A binder for this site has to cover greasy side chains while also satisfying the polar groups scattered among them. Tryptophan, methionine and leucine lie close to arginines, a glutamate and stretches of exposed backbone, and any polar group that gets buried gives up its hydrogen bonds to water. The target is a DUF192 domain-containing protein from Pseudomonadota, and the design is a 70-residue minibinder. Every structure and outcome here is computed, with no binding measurement behind it.

Target sequence: MSLLFLAGPSQASEEVVRLPVEQVIVTTDRGDIAFATEIATTDETRSRGLMFRRSMGEREAMLFHWPSPRLVSMWMRNTYLSLDMLFVAADGLVVHVQANTVPQSLDVLSAGREVTAVMELVAGTAAKLGIRPGSRLKHRFFNGS

Starting binder sequence: MEEVIADVYEVLGKPVRNIMKSIKAKKSGNNFELYHKGEKIIVKNAFKLSDKHFLFAFEGKTFLIQIIKQ

The predicted pose of the binder on its target:
Amino acid sequence: MSLLFLAGPSQASEEVVRLPVEQVIVTTDRGDIAFATEIATTDETRSRGLMFRRSMGEREAMLFHWPSPRLVSMWMRNTYLSLDMLFVAADGLVVHVQANTVPQSLDVLSAGREVTAVMELVAGTAAKLGIRPGSRLKHRFFNGS
Amino acid sequence: MEEVIADVYEVLGKPVRNIMKSIKAKKSGNNFELYHKGEKIIVKNAFKLSDKHFLFAFEGKTFLIQIIKQ
Repeated sequence: MSLLFLAGPSQASEEVVRLPVEQVIVTTDRGDIAFATEIATTDETRSRGLMFRRSMGEREAMLFHWPSPRLVSMWMRNTYLSLDMLFVAADGLVVHVQANTVPQSLDVLSAGREVTAVMELVAGTAAKLGIRPGSRLKHRFFNGS
Repeated sequence: MEEVIADVYEVLGKPVRNIMKSIKAKKSGNNFELYHKGEKIIVKNAFKLSDKHFLFAFEGKTFLIQIIKQ
């Protein structure tokens, strides 16, 4: 299988590498919200994430997914956007929300428990839309259909 | 050398992976001795990102030392 990003290895290039987009639904106590979500499932695609991005829409997201539960940590190095990070268990349950991350912060952020995914949204989205621990993601990664 | 407590992570890009948690280390400027599982790892000339965050390279991988107590 070829790598998902086809640009060269340089992060310093002026190119923006976009990942395949799928719909991810977040179910909250106030209803379902659809996000157009870039899917990062390989070491290479997860490595870049949203680094260097200068804009992102309010219904856009990135989903980092791992094939098995593990302790996942993230940081904001080289990341200009402030983000909300949703830490998500294998069944799609949001177990931790790290809201309003600080651009370029070196602090390591985690849920303190095993997860299979992290979904990144524009900062403030979780609060505005009522996304909290207990919300649930609906996507093929979480409900083996 | 000053004794500190640190976490060490492998840098994977946006994700980082903890590989040593709350270990004892000795620090002098940008130089570290990391003590983990009975072994001593010598780091010289780590790249300083902040007073508490240092990077070093080993075998083609990048690692973060995060000082959590001094």

In the starting model, the binder's first two strands and the loop between them run along the target. Binder K14 sits in that loop and forms a salt bridge with target E120, while later strands reach target W75 and L106. Each trial mutates the working design, meaning the best one so far, and is judged against it.

Trial 1 makes Y9F and L64H, and the pair is expected to hurt. Binder position 9, on the first strand, still touches target V108, and position 64, on the seventh, still touches target W75. The contacts don't explain the decline, though a polar histidine may suit the tryptophan less well than leucine does.

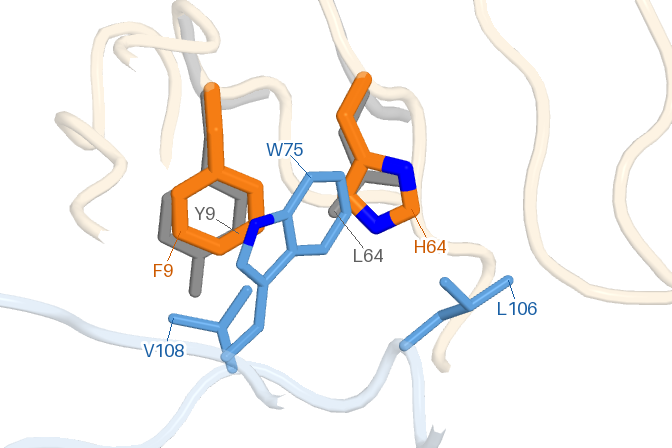
L64H and Y9F near target W75, L106 and V108, with old side chains in gray, new ones in orange and target residues in blue. These views use one predicted model apiece and draw its polar contacts as dashes; the text counts only contacts that most of the models share.

Trial 2 combines Y9L, V11L and L12N on the first strand, and the variant ranks far lower. The model can no longer place the binder reliably. Before, binder Y9 met target V108, V11 rested against target W75, and L12 made a backbone hydrogen bond to target S47. Any of these could have been disturbed.

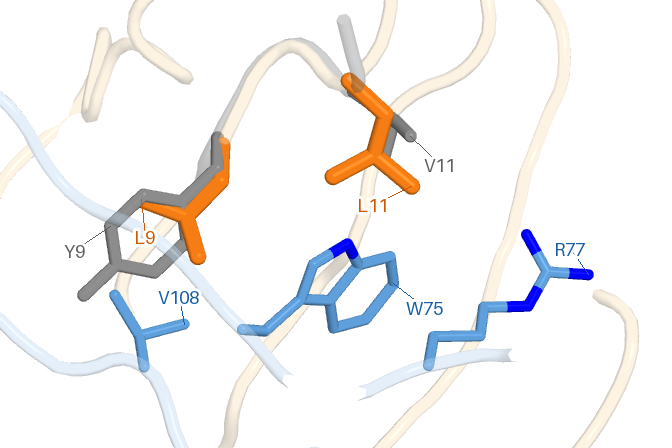
Y9L and V11L, laid onto the earlier pose, with target W75, R77 and V108.

With V11N and H53F in trial 3, binding is much less likely, by the model, and the pose becomes uncertain. Asparagine puts an amide where binder V11 offered hydrocarbon to target W75. Phenylalanine removes the polar ring nitrogens of H53, which lies on the sixth strand against target L106. Either could be responsible.

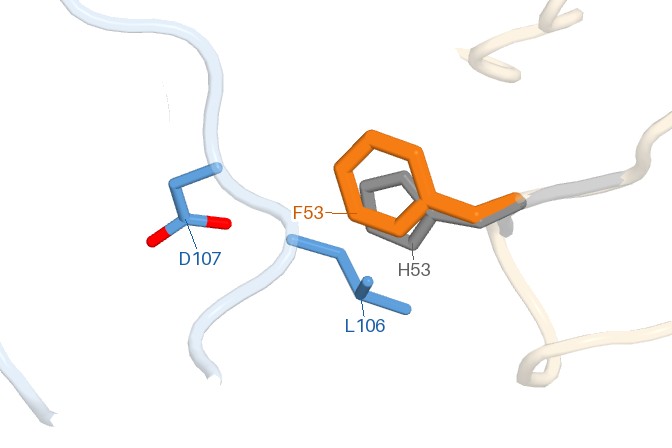
H53F, laid onto the earlier pose, beside target L106 and D107.

Trial 4 tries N18P alone, and the ranking stays about the same. Binder N18, on the second strand, has no consistent partner, whereas proline reaches target L71. An added nonpolar contact is evidently no guarantee of a gain, and the mutation is not kept.

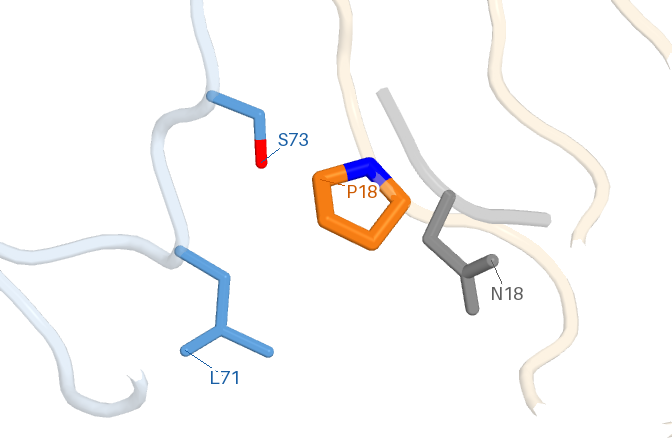
N18P with target L71 and S73.

Y9F returns alongside V16N in trial 5, which is predicted to destabilize the complex severely. No dependable pose remains. Binder V16 had paired its backbone with target S73 and leaned against target W75 and V108, a setting that should favor a nonpolar strand former over asparagine. Y9F kept a pose in trial 1, so suspicion falls on V16N, though it is not tested alone.

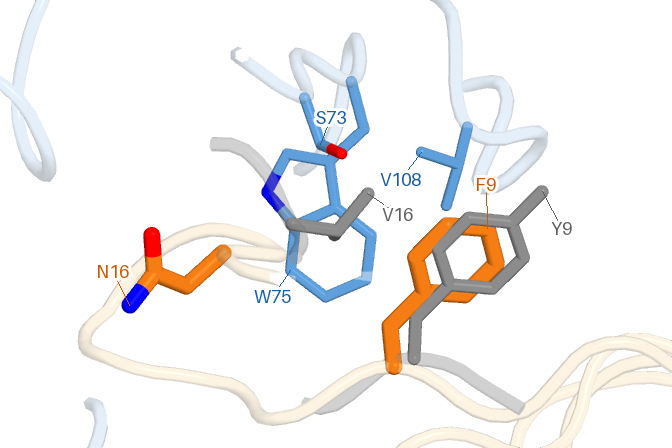
V16N and Y9F near target S73, W75 and V108.

Trial 6 introduces P15R and L55A, and they are expected to hurt badly. Binder P15, on the second strand, nestles among target R46, W66 and M74. Arginine keeps only W66 and brings its positive charge near target R70, where repulsion is plausible. Binder position 55 trades glancing contact with target W75 and R77 for contact with target L6, and binder L12 loses its hydrogen bond to target S47.

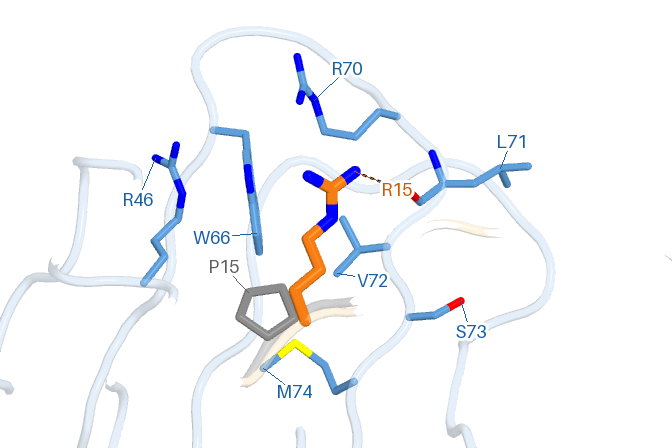
P15R among target R46, W66, R70 and M74.

In trial 7, Y9F, L49A and L64D together rank much lower, leaving the binder's placement unresolved. Alanine shortens the side chain with which the fifth strand reached target L106. Aspartate puts a charge where binder L64 touched target W75, and shielding a charge from water is usually costly. Both are reasonable suspects.

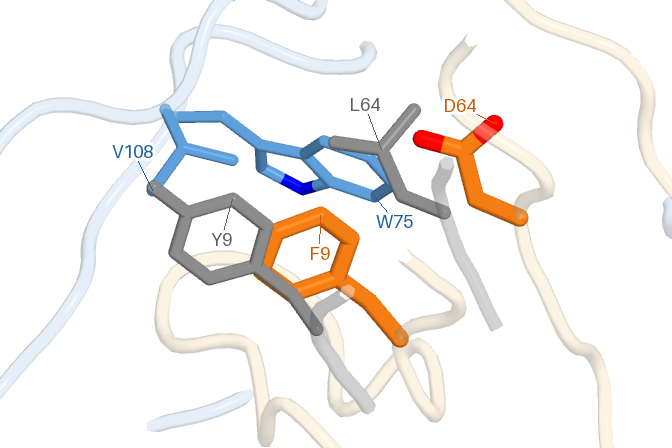
L64D and Y9F with target W75 and V108.

Trial 8 pairs G13L with P15Q, and the model finds binding far less likely, with no trustworthy pose. Binder G13 sits in the loop and makes a backbone hydrogen bond to target W75. Glycine allows turns that leucine adopts poorly, so the loop may be strained. Glutamine, meanwhile, brings a flexible polar chain to the spot beside target W66 and M74.

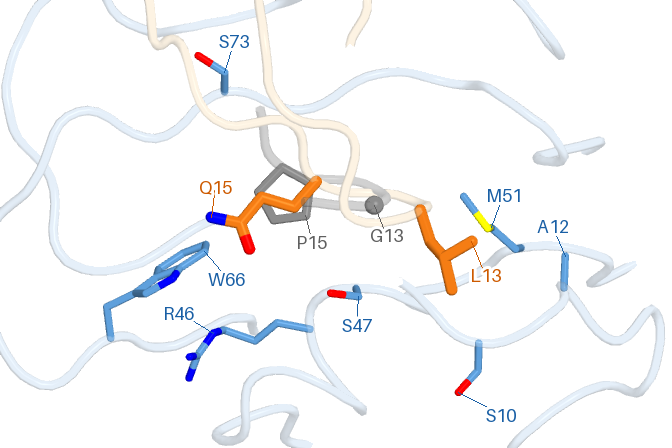
P15Q and G13L near target R46, S47, M51 and W66.

P15G is the only mutation in trial 9, and it is predicted to destabilize the complex greatly. Proline's contacts with target R46, W66 and M74 give way to a faint brush against target S73 and M74. This time one position accounts for the result. Glycine probably leaves the space unfilled, and it may also loosen the binder's backbone.

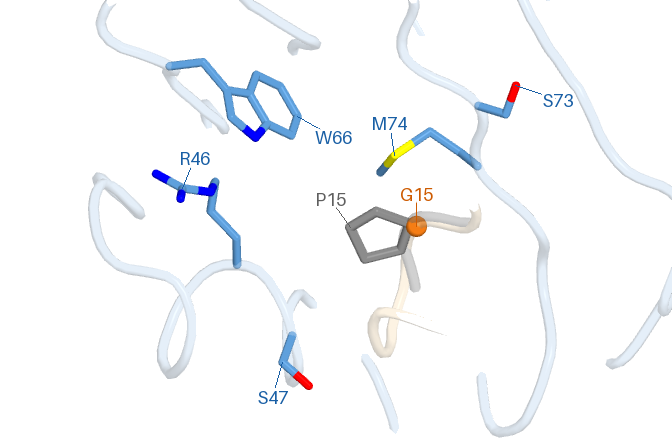
P15G with target R46, W66, S73 and M74.

Trial 10 makes Y9M and H53W, and the design drops far down the ranking. The model settles on no clear arrangement. A flexible methionine replaces the ring that met target V108, and a bulky tryptophan replaces the histidine against target L106. Crowding at binder position 53 is possible, but the two effects can't be separated.

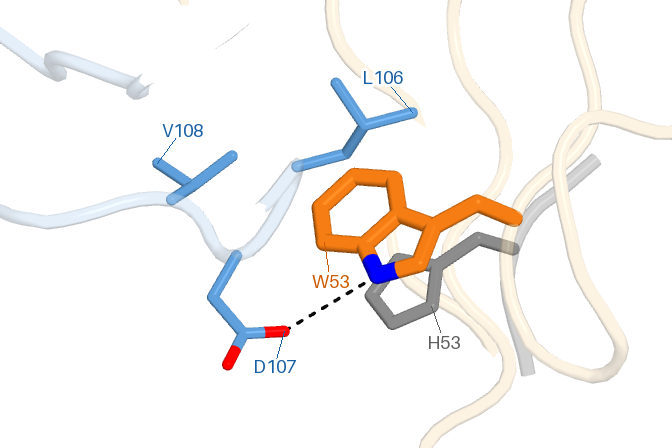
H53W beside target L106, D107 and V108.

Trial 11 brings in P15V and F47E, which are expected to help. Valine holds on to target W66 and M74, although the contact with target R46 lapses. It is compact and nonpolar like proline, and better suited to a strand. Binder position 47, on the fifth strand, has no regular target partner before or after. Valine offers the more direct explanation, but glutamate could act through the binder's fold or charge. Both enter the working design.

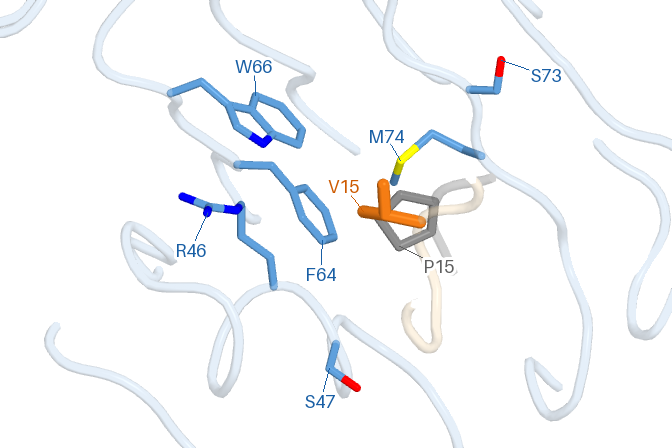
P15V among target R46, F64, W66 and M74.

With S50Y and F58Y, trial 12 ranks lower. Binder S50, on the fifth strand, only grazes target L106, and tyrosine makes fuller contact with it. Position 58, on the sixth strand, stays out of the interface with either ring. These contacts give no clear reason for the setback.

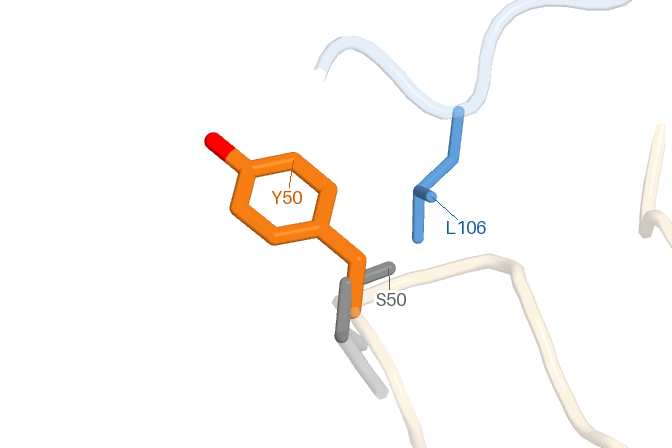
S50Y next to target L106.

Trial 13 changes one loop residue, K14R, and is predicted to stabilize the complex. Arginine preserves lysine's backbone pairing with target S47 and W75, its hydrogen bond to the W75 backbone and its salt bridge with target E120. It adds a hydrogen bond to target T79 and now lies against target S47 and M74, while giving up target F64.

Arginine's flat guanidinium group can donate hydrogen bonds in several directions, which probably lets it serve these polar neighbors better than lysine's single amine. The gain comes even though binder L12 loses its hydrogen bond to target S47. K14R is carried forward.

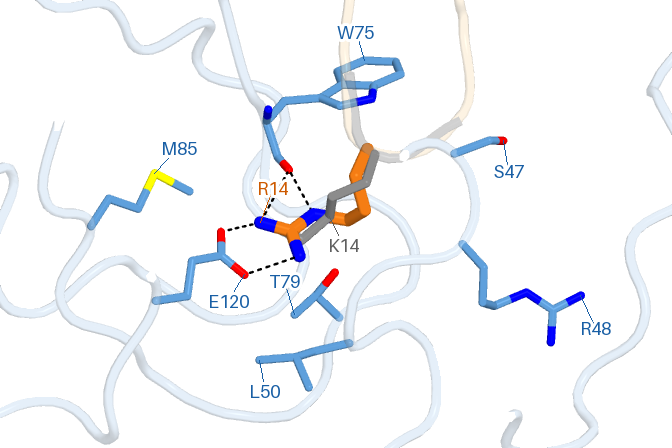
K14R with target S47, W75, T79 and E120.

L12Q, V16L and R17Y arrive together in trial 14, and by the model the result is more likely to bind. Binder Q12 restores the backbone hydrogen bond to target S47. L16 keeps the pairing with target S73 and the contact with W75, while exchanging target V108 for M74. Where binder R17 had no lasting partner, tyrosine hydrogen bonds to target W66 and rests against target R70, so an aromatic ring replaces a positive charge near an arginine.

The pose also shifts, bringing binder V15 against target R46 and binder L49 against target W75. No one mutation can claim the credit, and all three join the working design.

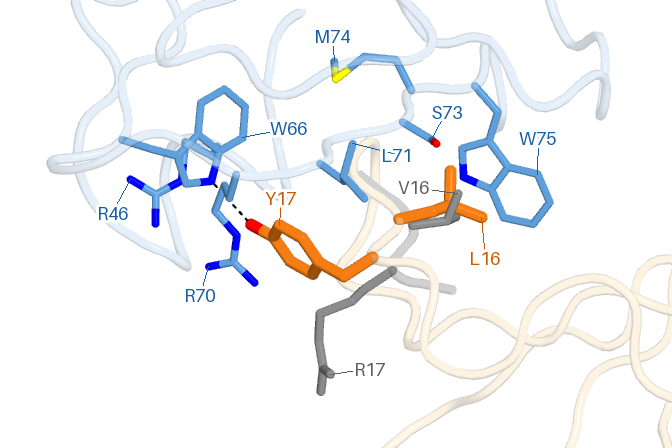
V16L and R17Y near target W66, R70, S73, M74 and W75.

Trial 15 tests L49Y, which is expected to hurt. In the working design, binder L49 touches target W75, R77 and L106, but tyrosine retains only L106. The branched leucine seems to fit among these side chains in a way that a long, flat ring cannot.

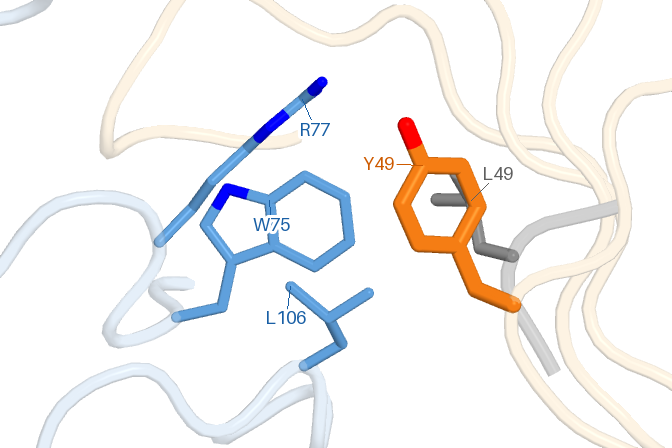
L49Y with target W75, R77 and L106.

In trial 16, G13L and L64Y send the design much lower in the ranking. Locally, both add contacts. Binder L13 keeps its backbone bond to target W75 and reaches target S47 and M51. Y64 stays against W75, touches target V108 and hydrogen bonds to the backbone of target L106. Elsewhere, however, binder Q12 and R14 lose interactions with target S47, and binder L49 parts from W75. The extra bulk may be displacing a better fit.

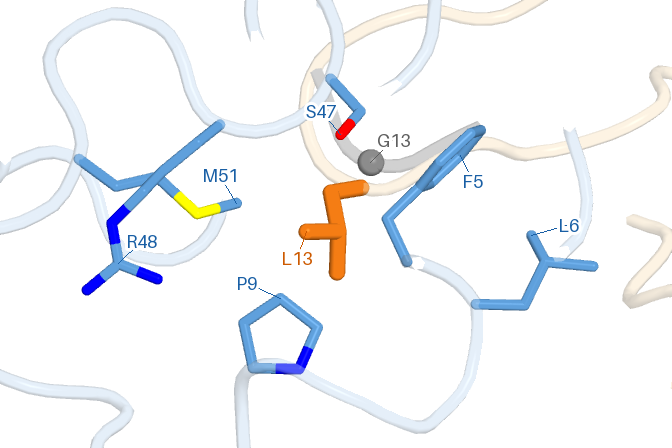
G13L near target S47, R48 and M51.

Trial 17 combines V15Q, L49V and L64I, and is predicted to destabilize the complex substantially. Binder Q15 forms hydrogen bonds with target R46, S47 and W66 but loses target M74. The shorter V49 reaches only target L106, while I64 still meets target W75. Binder R14 also stops resting against target T79, and Y17 loses its hydrogen bond to target W66. The new polar bonds apparently fail to repay these losses, though the blame can't be assigned to one mutation.

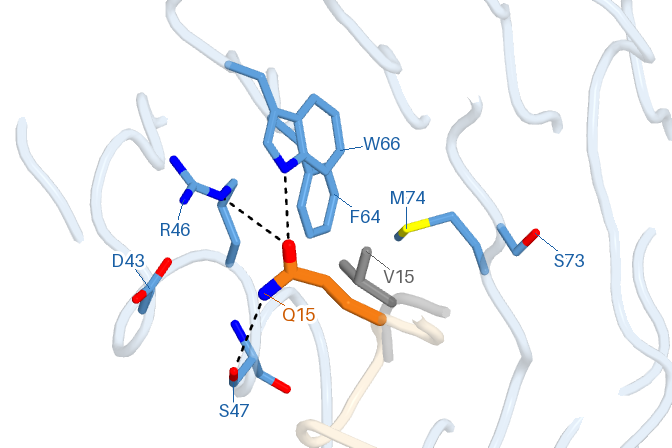
V15Q among target R46, S47, W66 and M74.

The best design overall is the one from trial 14, carrying L12Q, K14R, P15V, V16L, R17Y and F47E. It ranks far above the starting binder, and its interface is predicted with confidence.

Final binder sequence: MEEVIADVYEVQGRVLYNIMKSIKAKKSGNNFELYHKGEKIIVKNAEKLSDKHFLFAFEGKTFLIQIIKQ

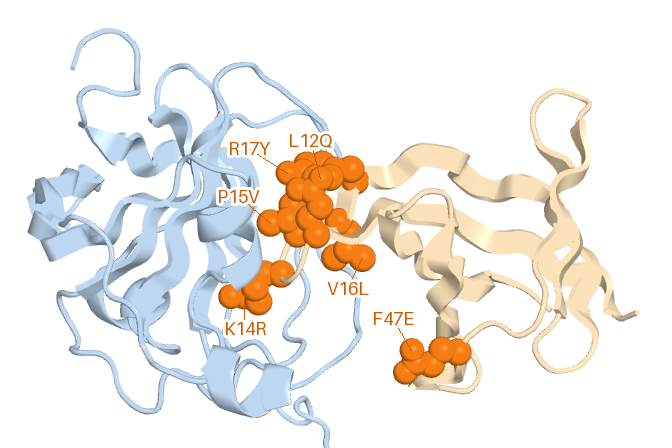
The final complex, with the target in pale blue, the binder in pale orange and the side chains that differ from the start as orange spheres.

For this target, the predictions favor a loop and strand that match the backbone at target S47, S73 and W75. Arginine is preferred to lysine at binder position 14, where it reaches target E120 and T79. Position 15 appears to need a compact nonpolar side chain against target W66 and M74, and position 49 a leucine spanning target W75, R77 and L106. These positions have the clearest evidence, since each was mutated alone.

With less certainty, the predictions favor glycine at binder position 13, nonpolar residues at 11, 16 and 64 around target W75, and tyrosine at 17 beside target W66 and R70. The best design also keeps binder Y9 against target V108 and H53 against target L106. The changes to avoid are glycine or long polar chains at 15, polar or charged groups in place of the hydrocarbon around target W75, and extra bulk that wins new contacts at the expense of existing ones.